# Shaping a minibinder against Turandot X

The starting design is a 93-residue minibinder directed at Protein Turandot X of Drosophila pseudoobscura pseudoobscura.

Target sequence: QKDDQYDTEKSRILEIYNNPAVDEFTKERNIPKLIEFYRRYPARIQLPDADKRQWDEFVARYTESQTKLVDGLPAQGGWVGSVLSSTVGNLIAKFIFSLIRYDPTTPKPIGAP

Starting binder: SLKKLVKEAEKEGKKELKKLMKGKKFTKKLVKKADDKLLEIATKILNKDGKYEVEPIAPMAKDGKTIVFGANVFYEKNKYLAVVNVELPIPKH

Structure prediction before any mutation:
């Protein structure tokens, strides 16, 4: 039952992020889904320690930016500009790659690190 | 068809979210309320026969002047087919 939910959520993420027809604006709006997926299934997702630290730092910044929506207008540069940086894009790509390459229920290929 | 249902959800969503946000201060609470309302509307329209599932996505500012609310649309649990988008001007006060 939990494996069915995990598989469904993983498949939904991959359908969104590996789909070239999905634009970056839509991918950015699905960042909370990535954050929640890692929170719910941390043992099923393998990130090197340095990448995990960068991811945790990103999550903290993202969460803080979501709670700082000020009256009147959202912080203009803080919302769109900072989330779409090349650094954030690389972290998301590493996260998506980890979902493709590592699954503790899948035998590791011979010769993989 | 799916395109017709998405357009219906966007039209009804825009109408109801405009009503909800009219004359209101733009706050995190208002954005959350609007987001929840759109999800309710899109679910009612798209999942009335149990065929499509609807899932929230983060509301996001665009061009500093609009906010976009949305929901993902899936078929057979995990086939990503569409997104519902409702763009509204951000209230000044």
């Amino acid at each position: 039952q939990k494996d069915d939910q995990y598989d469904t959520e993983k498949s939904r993420i991959l359908e969104i992020y590996n789909n070239p027809a999905v634009d970056e604006f839509t991918k950015e709006r699905n960042i909370p889904k990535l954050i929640e997926f890692y929170r719910r299934y941390p043992a099923r997702i393998q990130l090197p320690d340095a990448d995990k630290r960068q991811w945790d730092e990103f999550v903290a910044r993202y969460t803080e930016s979501q709670t700082k929506l000020v009256d009147g207008l959202p912080a203009q540069g803080g919302w769109v500009g900072s989330v779409l940086s090349s650094t954030v894009g690389n972290l998301i790509a590493k996260f998506i790659f980890s979902l493709i390459r590592y699954d503790p229920t899948t035998p590791k290929p011979i010769g993989a690190p | 068809s799916l395109k017709k249902l998405v357009k219906e959800a966007e039209k009804e969503g825009k109408k109801e979210l405009k009503k909800l946000m009219k004359g209101k201060k733009f706050t995190k609470k208002l954005v959350k309320k609007a987001d929840d309302k759109l999800l309710e509307i899109a679910t009612k329209i798209l999942n009335k026969d149990g065929k499509y599932e609807v899932e929230p996505i983060a509301p996001m500012a665009k061009d500093g002047k609009t906010i976009v609310f949305g929901a993902n649309v899936f078929y057979e649990k995990n086939k990503y087919l569409a997104v519902v988008n409702v763009e509204l001007p951000i209230p000044k006060h």

All structures and binding outcomes here are computed predictions, and none has been measured.

The binder lays its strands and loops across the target's helices. Binder E53 and E55 form salt bridges with target R12, while binder M60 rests against target F25, E28, R29 and W79. Binder K25, F26, A61 and I90 meet the target loop around D71 to P74. Each mutant is made from the parent, meaning the best design so far.

## A34V and A61I

Binder A34, in the second helix, has no lasting target contact, and A61, in the second strand, touches target P74. With these substitutions, predicted binding gets slightly worse, and the parent stays. I61 meets target L69 and V80 instead, and backbone hydrogen bonds to target R29 and E15 disappear elsewhere. Neither substitution can be blamed alone.

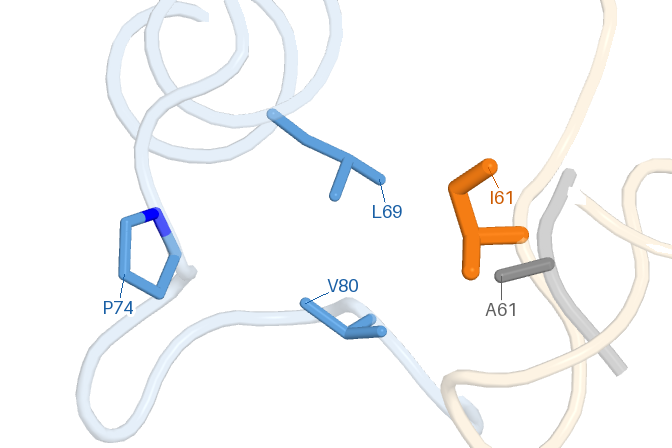
A61I near target L69, P74 and V80, with the old side chain gray, the new one orange and target residues blue. These views use one predicted model apiece and draw its polar contacts as dashes; the text counts only contacts that most of the models share.

## E53D and A58Y

Binder E53, in the first strand, pairs with target R12, while loop residue A58 touches target P32 and bonds backbone to backbone with target R29. The mutant should bind about as avidly as the parent, which is retained. D53 keeps the salt bridge, suggesting that a shorter acid suffices. Y58 still touches target P32 but loses the backbone bond.

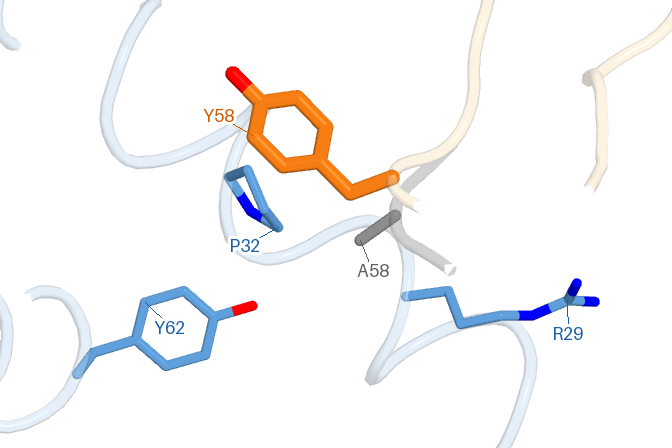
A58Y beside target R29, P32 and Y62.

## E55Y and A58D

Binder E55, in the first strand, bridges target R12 and K33, and A58 adjoins target R29 and P32. The modelled interaction loses a great deal of strength, and the parent stays. The mutant cannot be placed reliably on the target. Removing an acid from between two basic residues is a plausible cause, as is putting a charge against proline.

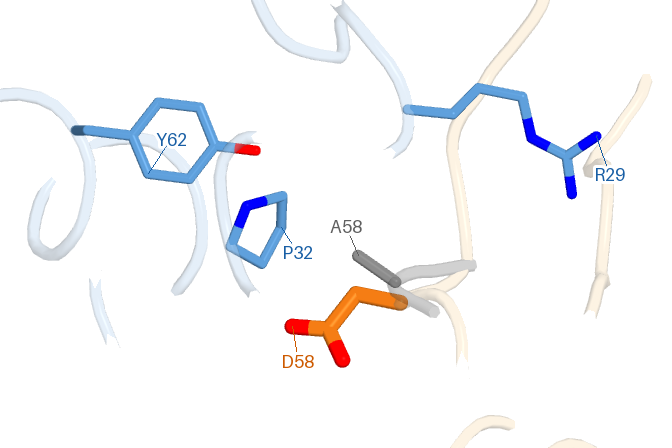
A58D with target R29, P32 and Y62.

## F74D and K77Q

Binder F74, in the third strand, lies against target R12, to which loop residue K77 makes a backbone hydrogen bond. When it comes to this pair, predicted binding gets far worse, and neither is kept. No dependable arrangement of the complex emerges. The arginine may need the flat aromatic support, though the two substitutions are not separated.

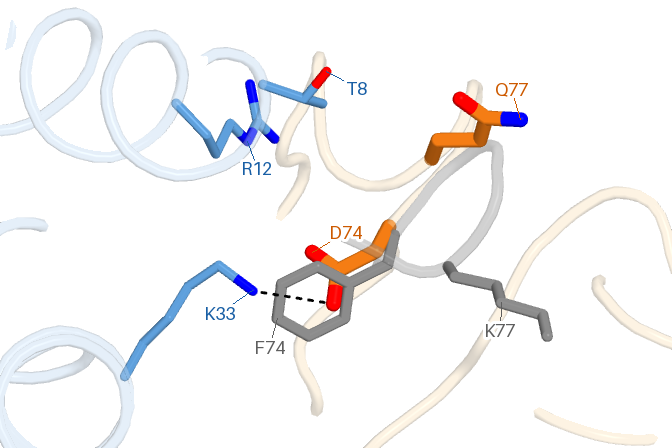
F74D and K77Q with target T8, R12 and K33, the old binder overlaid on the new pose.

## T27S, A34V, I57S and K92S

In the binder's loops, T27 grazes target D71 and I57 touches target R29; A34 and K92 have no regular partners. This mutant should bind about as well as the parent and is set aside. S57 still reaches target R29, so that contact apparently does not require a branched hydrophobic side chain.

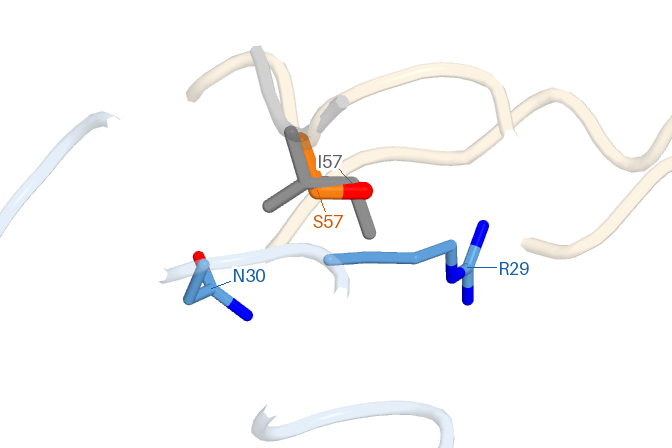
I57S beside target R29 and N30.

## F26W, E53V, A58E and V68T

Binder loop residue F26 touches target L69 and G72, bonding to the latter's backbone. Binder E53 pairs with target R12, A58 adjoins target R29 and P32, and third-strand V68 touches target F25. The computed interaction loses strength, so the parent stands. W26 and V53 only brush their partners, while E58 retains target P32 and T68 adds target R29. The lost salt bridge and looser loop contact may both contribute.

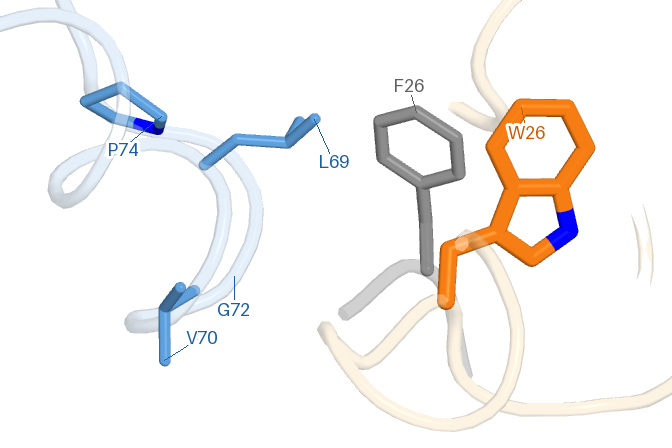
F26W near target L69, V70, G72 and P74.

## E8K, G13A, I57M and A61I

Binder E8 and G13, in the first helix, make no persistent target contact; I57 touches target R29, and A61 target P74. With these four, predicted binding gets better, and the mutant becomes the parent. M57 spans target R29 and N30, and I61 moves to target L69. Flexible methionine may fit the surface better, and alanine may steady the binder's helix, but neither effect is isolated.

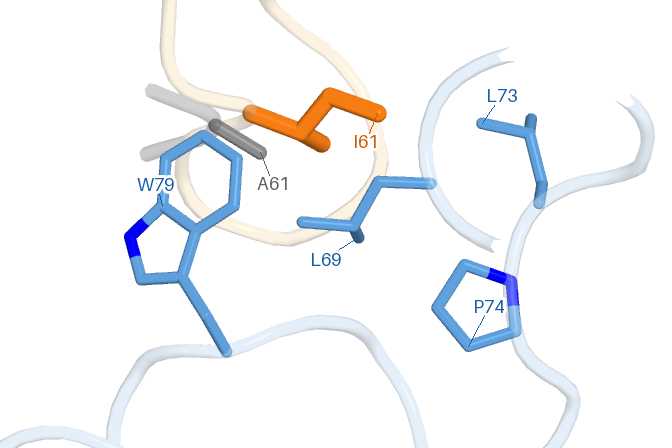
A61I among target L69, L73, P74 and W79.

## T27S and K77N

Binder T27 now grazes target V70, and K77 has its backbone bond to target R12. The mutant should bind about as avidly as the parent, which stays. N77 loses its hold on the target, while binder K28 gains a salt bridge to target D71, perhaps in compensation.

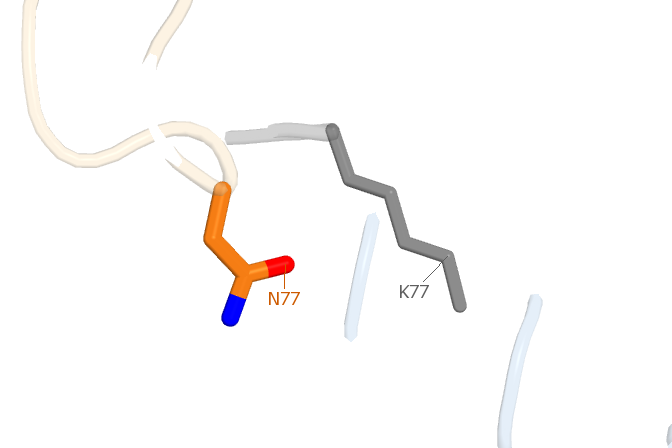
K77N, with the old binder overlaid on the new pose.

## K14E, I61A, K77N and N78G

Binder K14, in the first helix, has no regular partner. Binder I61 touches target L69, while loop residues K77 and N78 hydrogen-bond to target R12 and S11 respectively. The predicted interaction loses strength, and the mutant is dropped. A61 meets target W79, N77 disengages, and G78 only skims the target helix. Both hydrogen bonds go, but other contacts form, leaving the cause unclear.

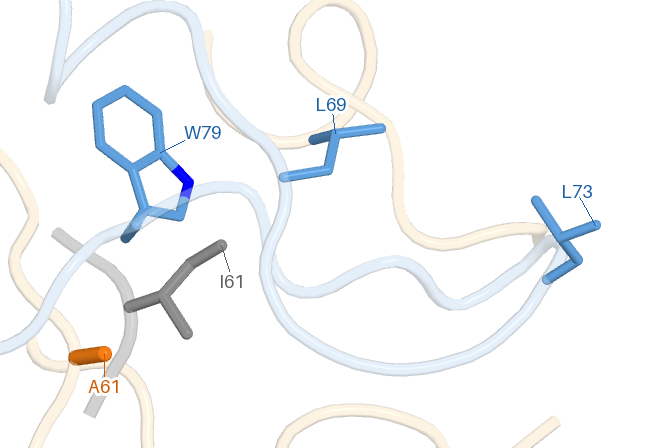
I61A near target L69, L73 and W79.

## M57N, M60Q, K77Y and N85H

Binder M57 covers target R29 and N30, and second-strand M60 covers target F25, E28 and R29. Binder K77 bonds to target R12, and fourth-strand N85 to target R29. Here predicted binding gets far worse, and the parent remains. Y77 and H85 keep those bonds and Q60 adds one to target E28, although N57 loses target N30. The contacts scarcely explain so large a drop; burying a polar group at position 60 may cost more than its hydrogen bond repays.

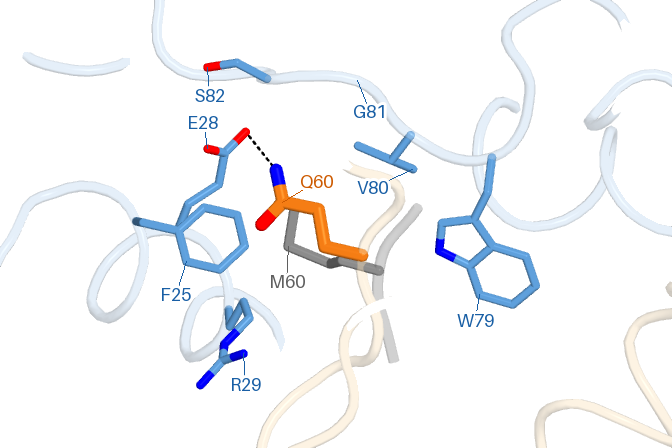
M60Q with target F25, E28, R29 and W79 to S82.

## T27S, M60R, I61P and V68I

Binder T27 grazes target V70, I61 touches target L69, and M60 and V68 share target F25. The mutant should bind less avidly than the parent and is not kept. R60 forms a salt bridge with target E28 but leaves target F25. P61 and I68 keep their partners, while binder A58 loses its backbone bond. Again, a polar link at position 60 seems a poor exchange for methionine.

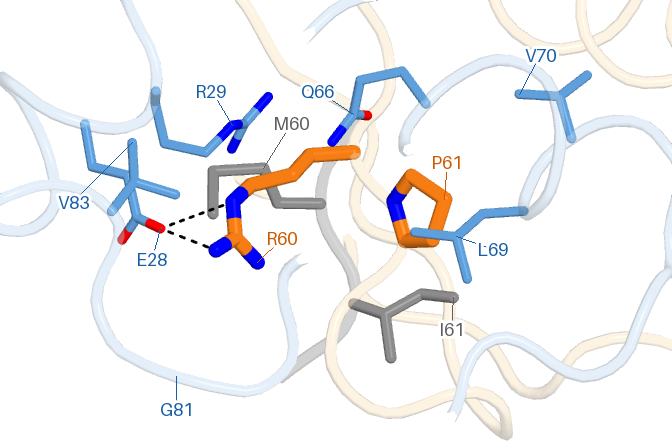
M60R and I61P near target E28, R29, Q66 and L69.

## A58W, V68Q, N78K and V83Y

Binder A58 adjoins target R29 and P32, V68 target F25, and N78 target S11; fourth-strand V83 grazes target T26 and R29. The modelled interaction keeps roughly the strength of the parent, which stays. W58 reaches target E36, Y62 and Q66, and Y83 lies against target F25, T26 and R29. Q68 shifts to target R29, and K78 adds target T8. However, binder M60 leaves target F25 and E28, so the added bulk may merely trade one set of contacts for another.

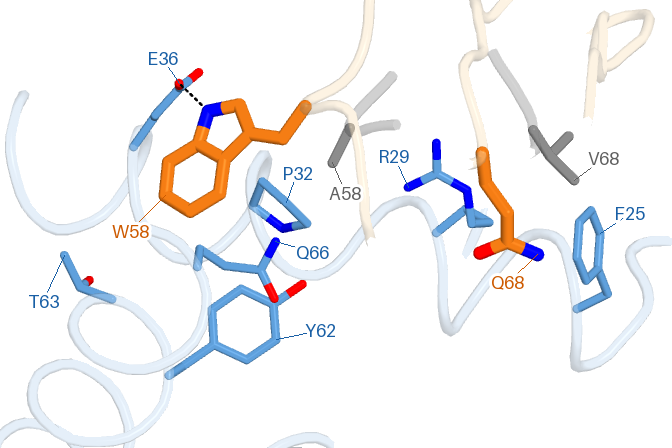
A58W and V68Q among target F25, R29, P32, E36, Y62 and Q66.

## K24E, T43S, M57N and I61A

Binder K24 and T43 lack lasting target contacts; M57 covers target R29 and N30, and I61 touches target L69. Predicted binding stays about where it was, and the parent is unchanged. N57 hydrogen-bonds to target R29, and A61 meets target W79 and V80. This tolerance suggests that M57N alone does not explain the large loss seen alongside M60Q.

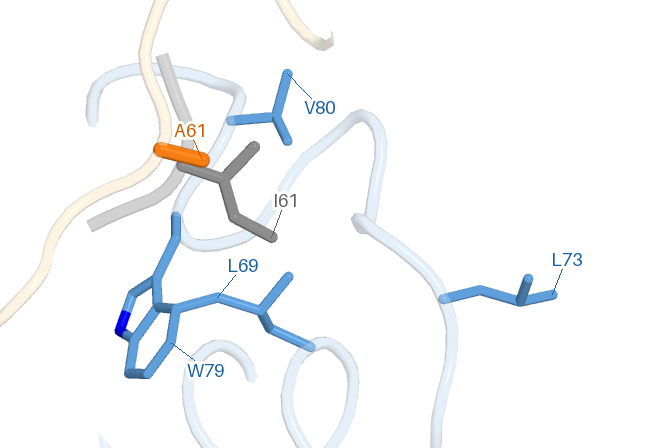
I61A with target L69, L73, W79 and V80.

## F26L, M57I, I61P and Y75D

Binder F26 now only brushes target L69 and V70. Binder M57 covers target R29 and N30, I61 touches target L69, and third-strand Y75 has no regular partner. The mutant should bind about as avidly as the parent and is set aside. L26 remains marginal, I57 keeps target R29, and P61 adds target A75 and W79. Proline seems tolerable here, which casts further suspicion on M60R in the earlier proline mutant.

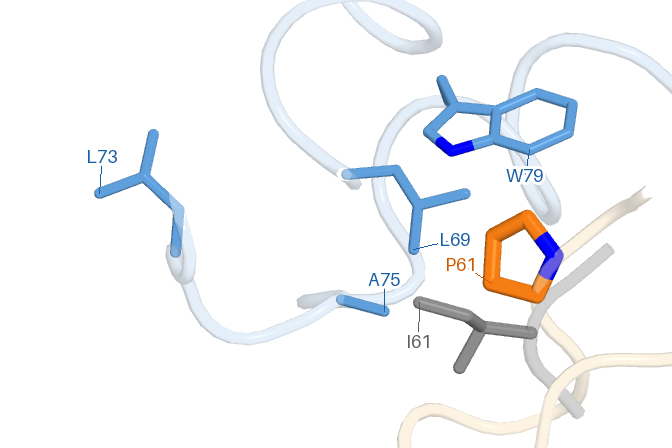
I61P near target L69, L73, A75 and W79.

## F26R, T27S, K77N and N78G

Binder F26 and T27 lightly touch target V70, while K77 and N78 bond to target R12 and S11. The predicted interaction gains strength, and all four are carried forward. The binder shifts, with R26 forming a salt bridge to target D71 and resting on target L73. Binder V31 and P59 reach target P74, while S27, N77 and G78 make only glancing contacts. The new charge pair is a likely contributor, since the other three substitutions have appeared without benefit, but it is not tested alone.

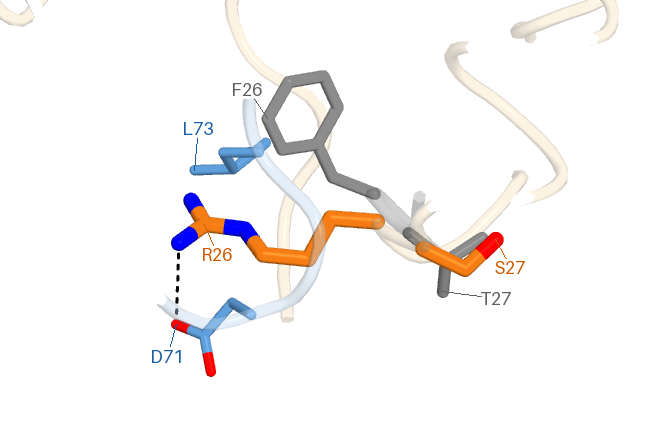
F26R and T27S with target D71 and L73, the old binder overlaid on the new pose.

## R26L, S27T, A34V and N77K

Binder R26 pairs with target D71, which S27 grazes; N77 brushes target T8 and S11, and A34 has no regular partner. With these substitutions, predicted binding probably gets worse, and the parent stays. L26 keeps target L73 but cannot form the salt bridge, and binder V31 and P59 leave target P74. This tentatively supports a role for the arginine's charge.

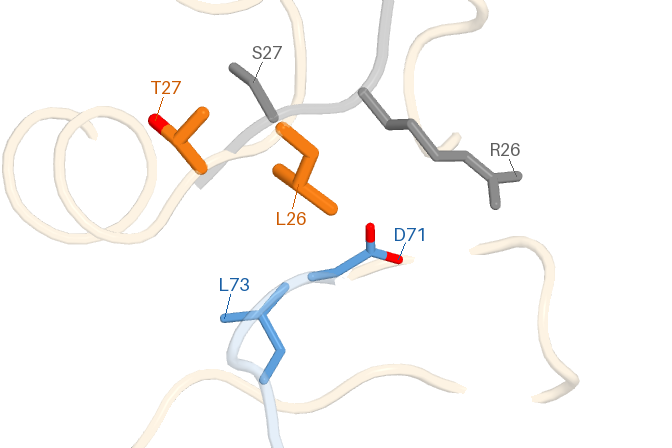
R26L and S27T beside target D71 and L73.

## G78D and L81F

Binder G78 skims the target helix around R12, and fourth-strand L81 touches target E15 and I16. The mutant should bind more avidly than the parent, and replaces it. D78 forms a salt bridge with target R12, while F81 spreads over target I16, V22 and T26. An acid suits the arginine and a ring suits the largely nonpolar patch, so either could account for the gain.

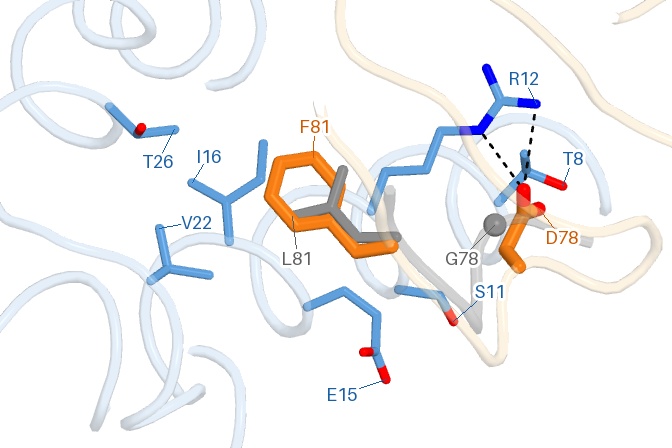
G78D and L81F with target R12, E15, I16, V22 and T26.

## K79N and F81K

Binder loop residue K79 grazes target E15, and F81 covers target I16, V22 and T26. The computed interaction keeps about the strength of the parent, which is retained. N79 remains marginal, and K81 makes no lasting contact. The ring therefore appears dispensable, hinting that D78 matters more in the preceding gain.

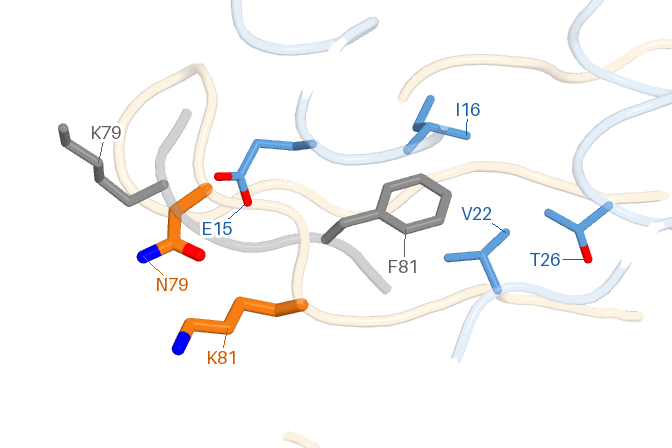
F81K and K79N near target E15, I16, V22 and T26.

## S27T, M57I, I61A and D78N

Binder S27 grazes target D71 and G72, M57 spans target T26, R29 and N30, and D78 pairs with target R12. Binder I61 lies along the target loop, bonding to the backbone of target A75 and G77. Predicted binding gets far worse, and the parent stays. N78 offers target R12 a hydrogen bond in place of the salt bridge, I57 retains only target R29, and the backbone bonds of A61 move to target P74 and Q76. Lost charge and altered packing may act together.

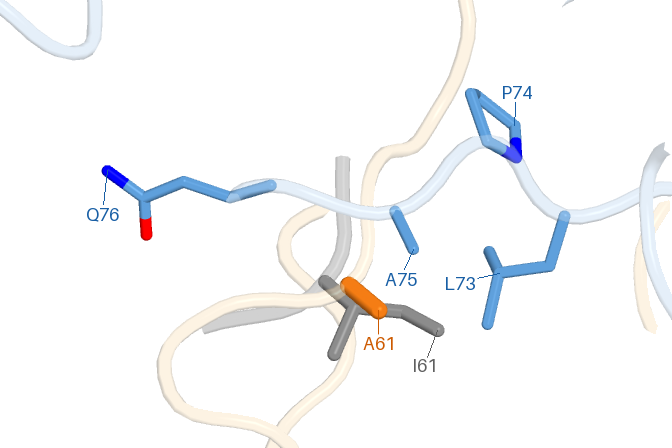
I61A beside target L73, P74, A75 and Q76.

## What the target asks of a binder

The best design is the G78D and L81F mutant, which also inherits E8K, G13A, F26R, T27S, I57M, A61I and K77N. It is predicted to bind far better than the starting design, with a confidently modelled interface.

Final binder: SLKKLVKKAEKEAKKELKKLMKGKKRSKKLVKKADDKLLEIATKILNKDGKYEVEPMAPMIKDGKTIVFGANVFYENDKYFAVVNVELPIPKH

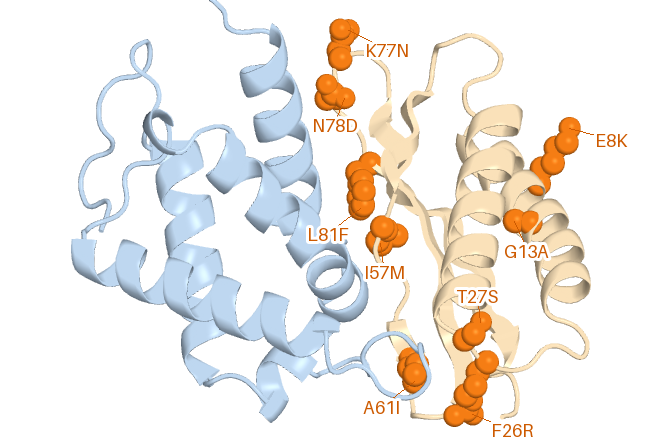
The final complex, with the target pale blue, the binder pale orange and side chains that differ from the start as orange spheres.

The predictions favor complementary charges at both ends of the interface. Acids at binder positions 55 and 78 engage target R12, with aromatic F74 alongside, and E55 also reaches target K33. At the other end, arginine at binder position 26 pairs with target D71.

Between them, the predictions favor nonpolar packing: methionine at binder position 60 against target F25, E28 and R29, and I61 along the target loop from L73 to G77. Binder M57 covers the neighboring helix surface, although smaller residues are tolerated there in some combinations. The amides of binder N72 and N85 supply hydrogen bonds to target N30 and R29.

Because the substitutions come in groups, the warnings are inferences. The predictions disfavor mutants that remove the acid at binder position 55 or 78, replace the ring at 74 with an acid, put an acid at 58, or make 60 polar or charged. Extra bulk at 58 and 83 broadens the contact without improving predicted binding.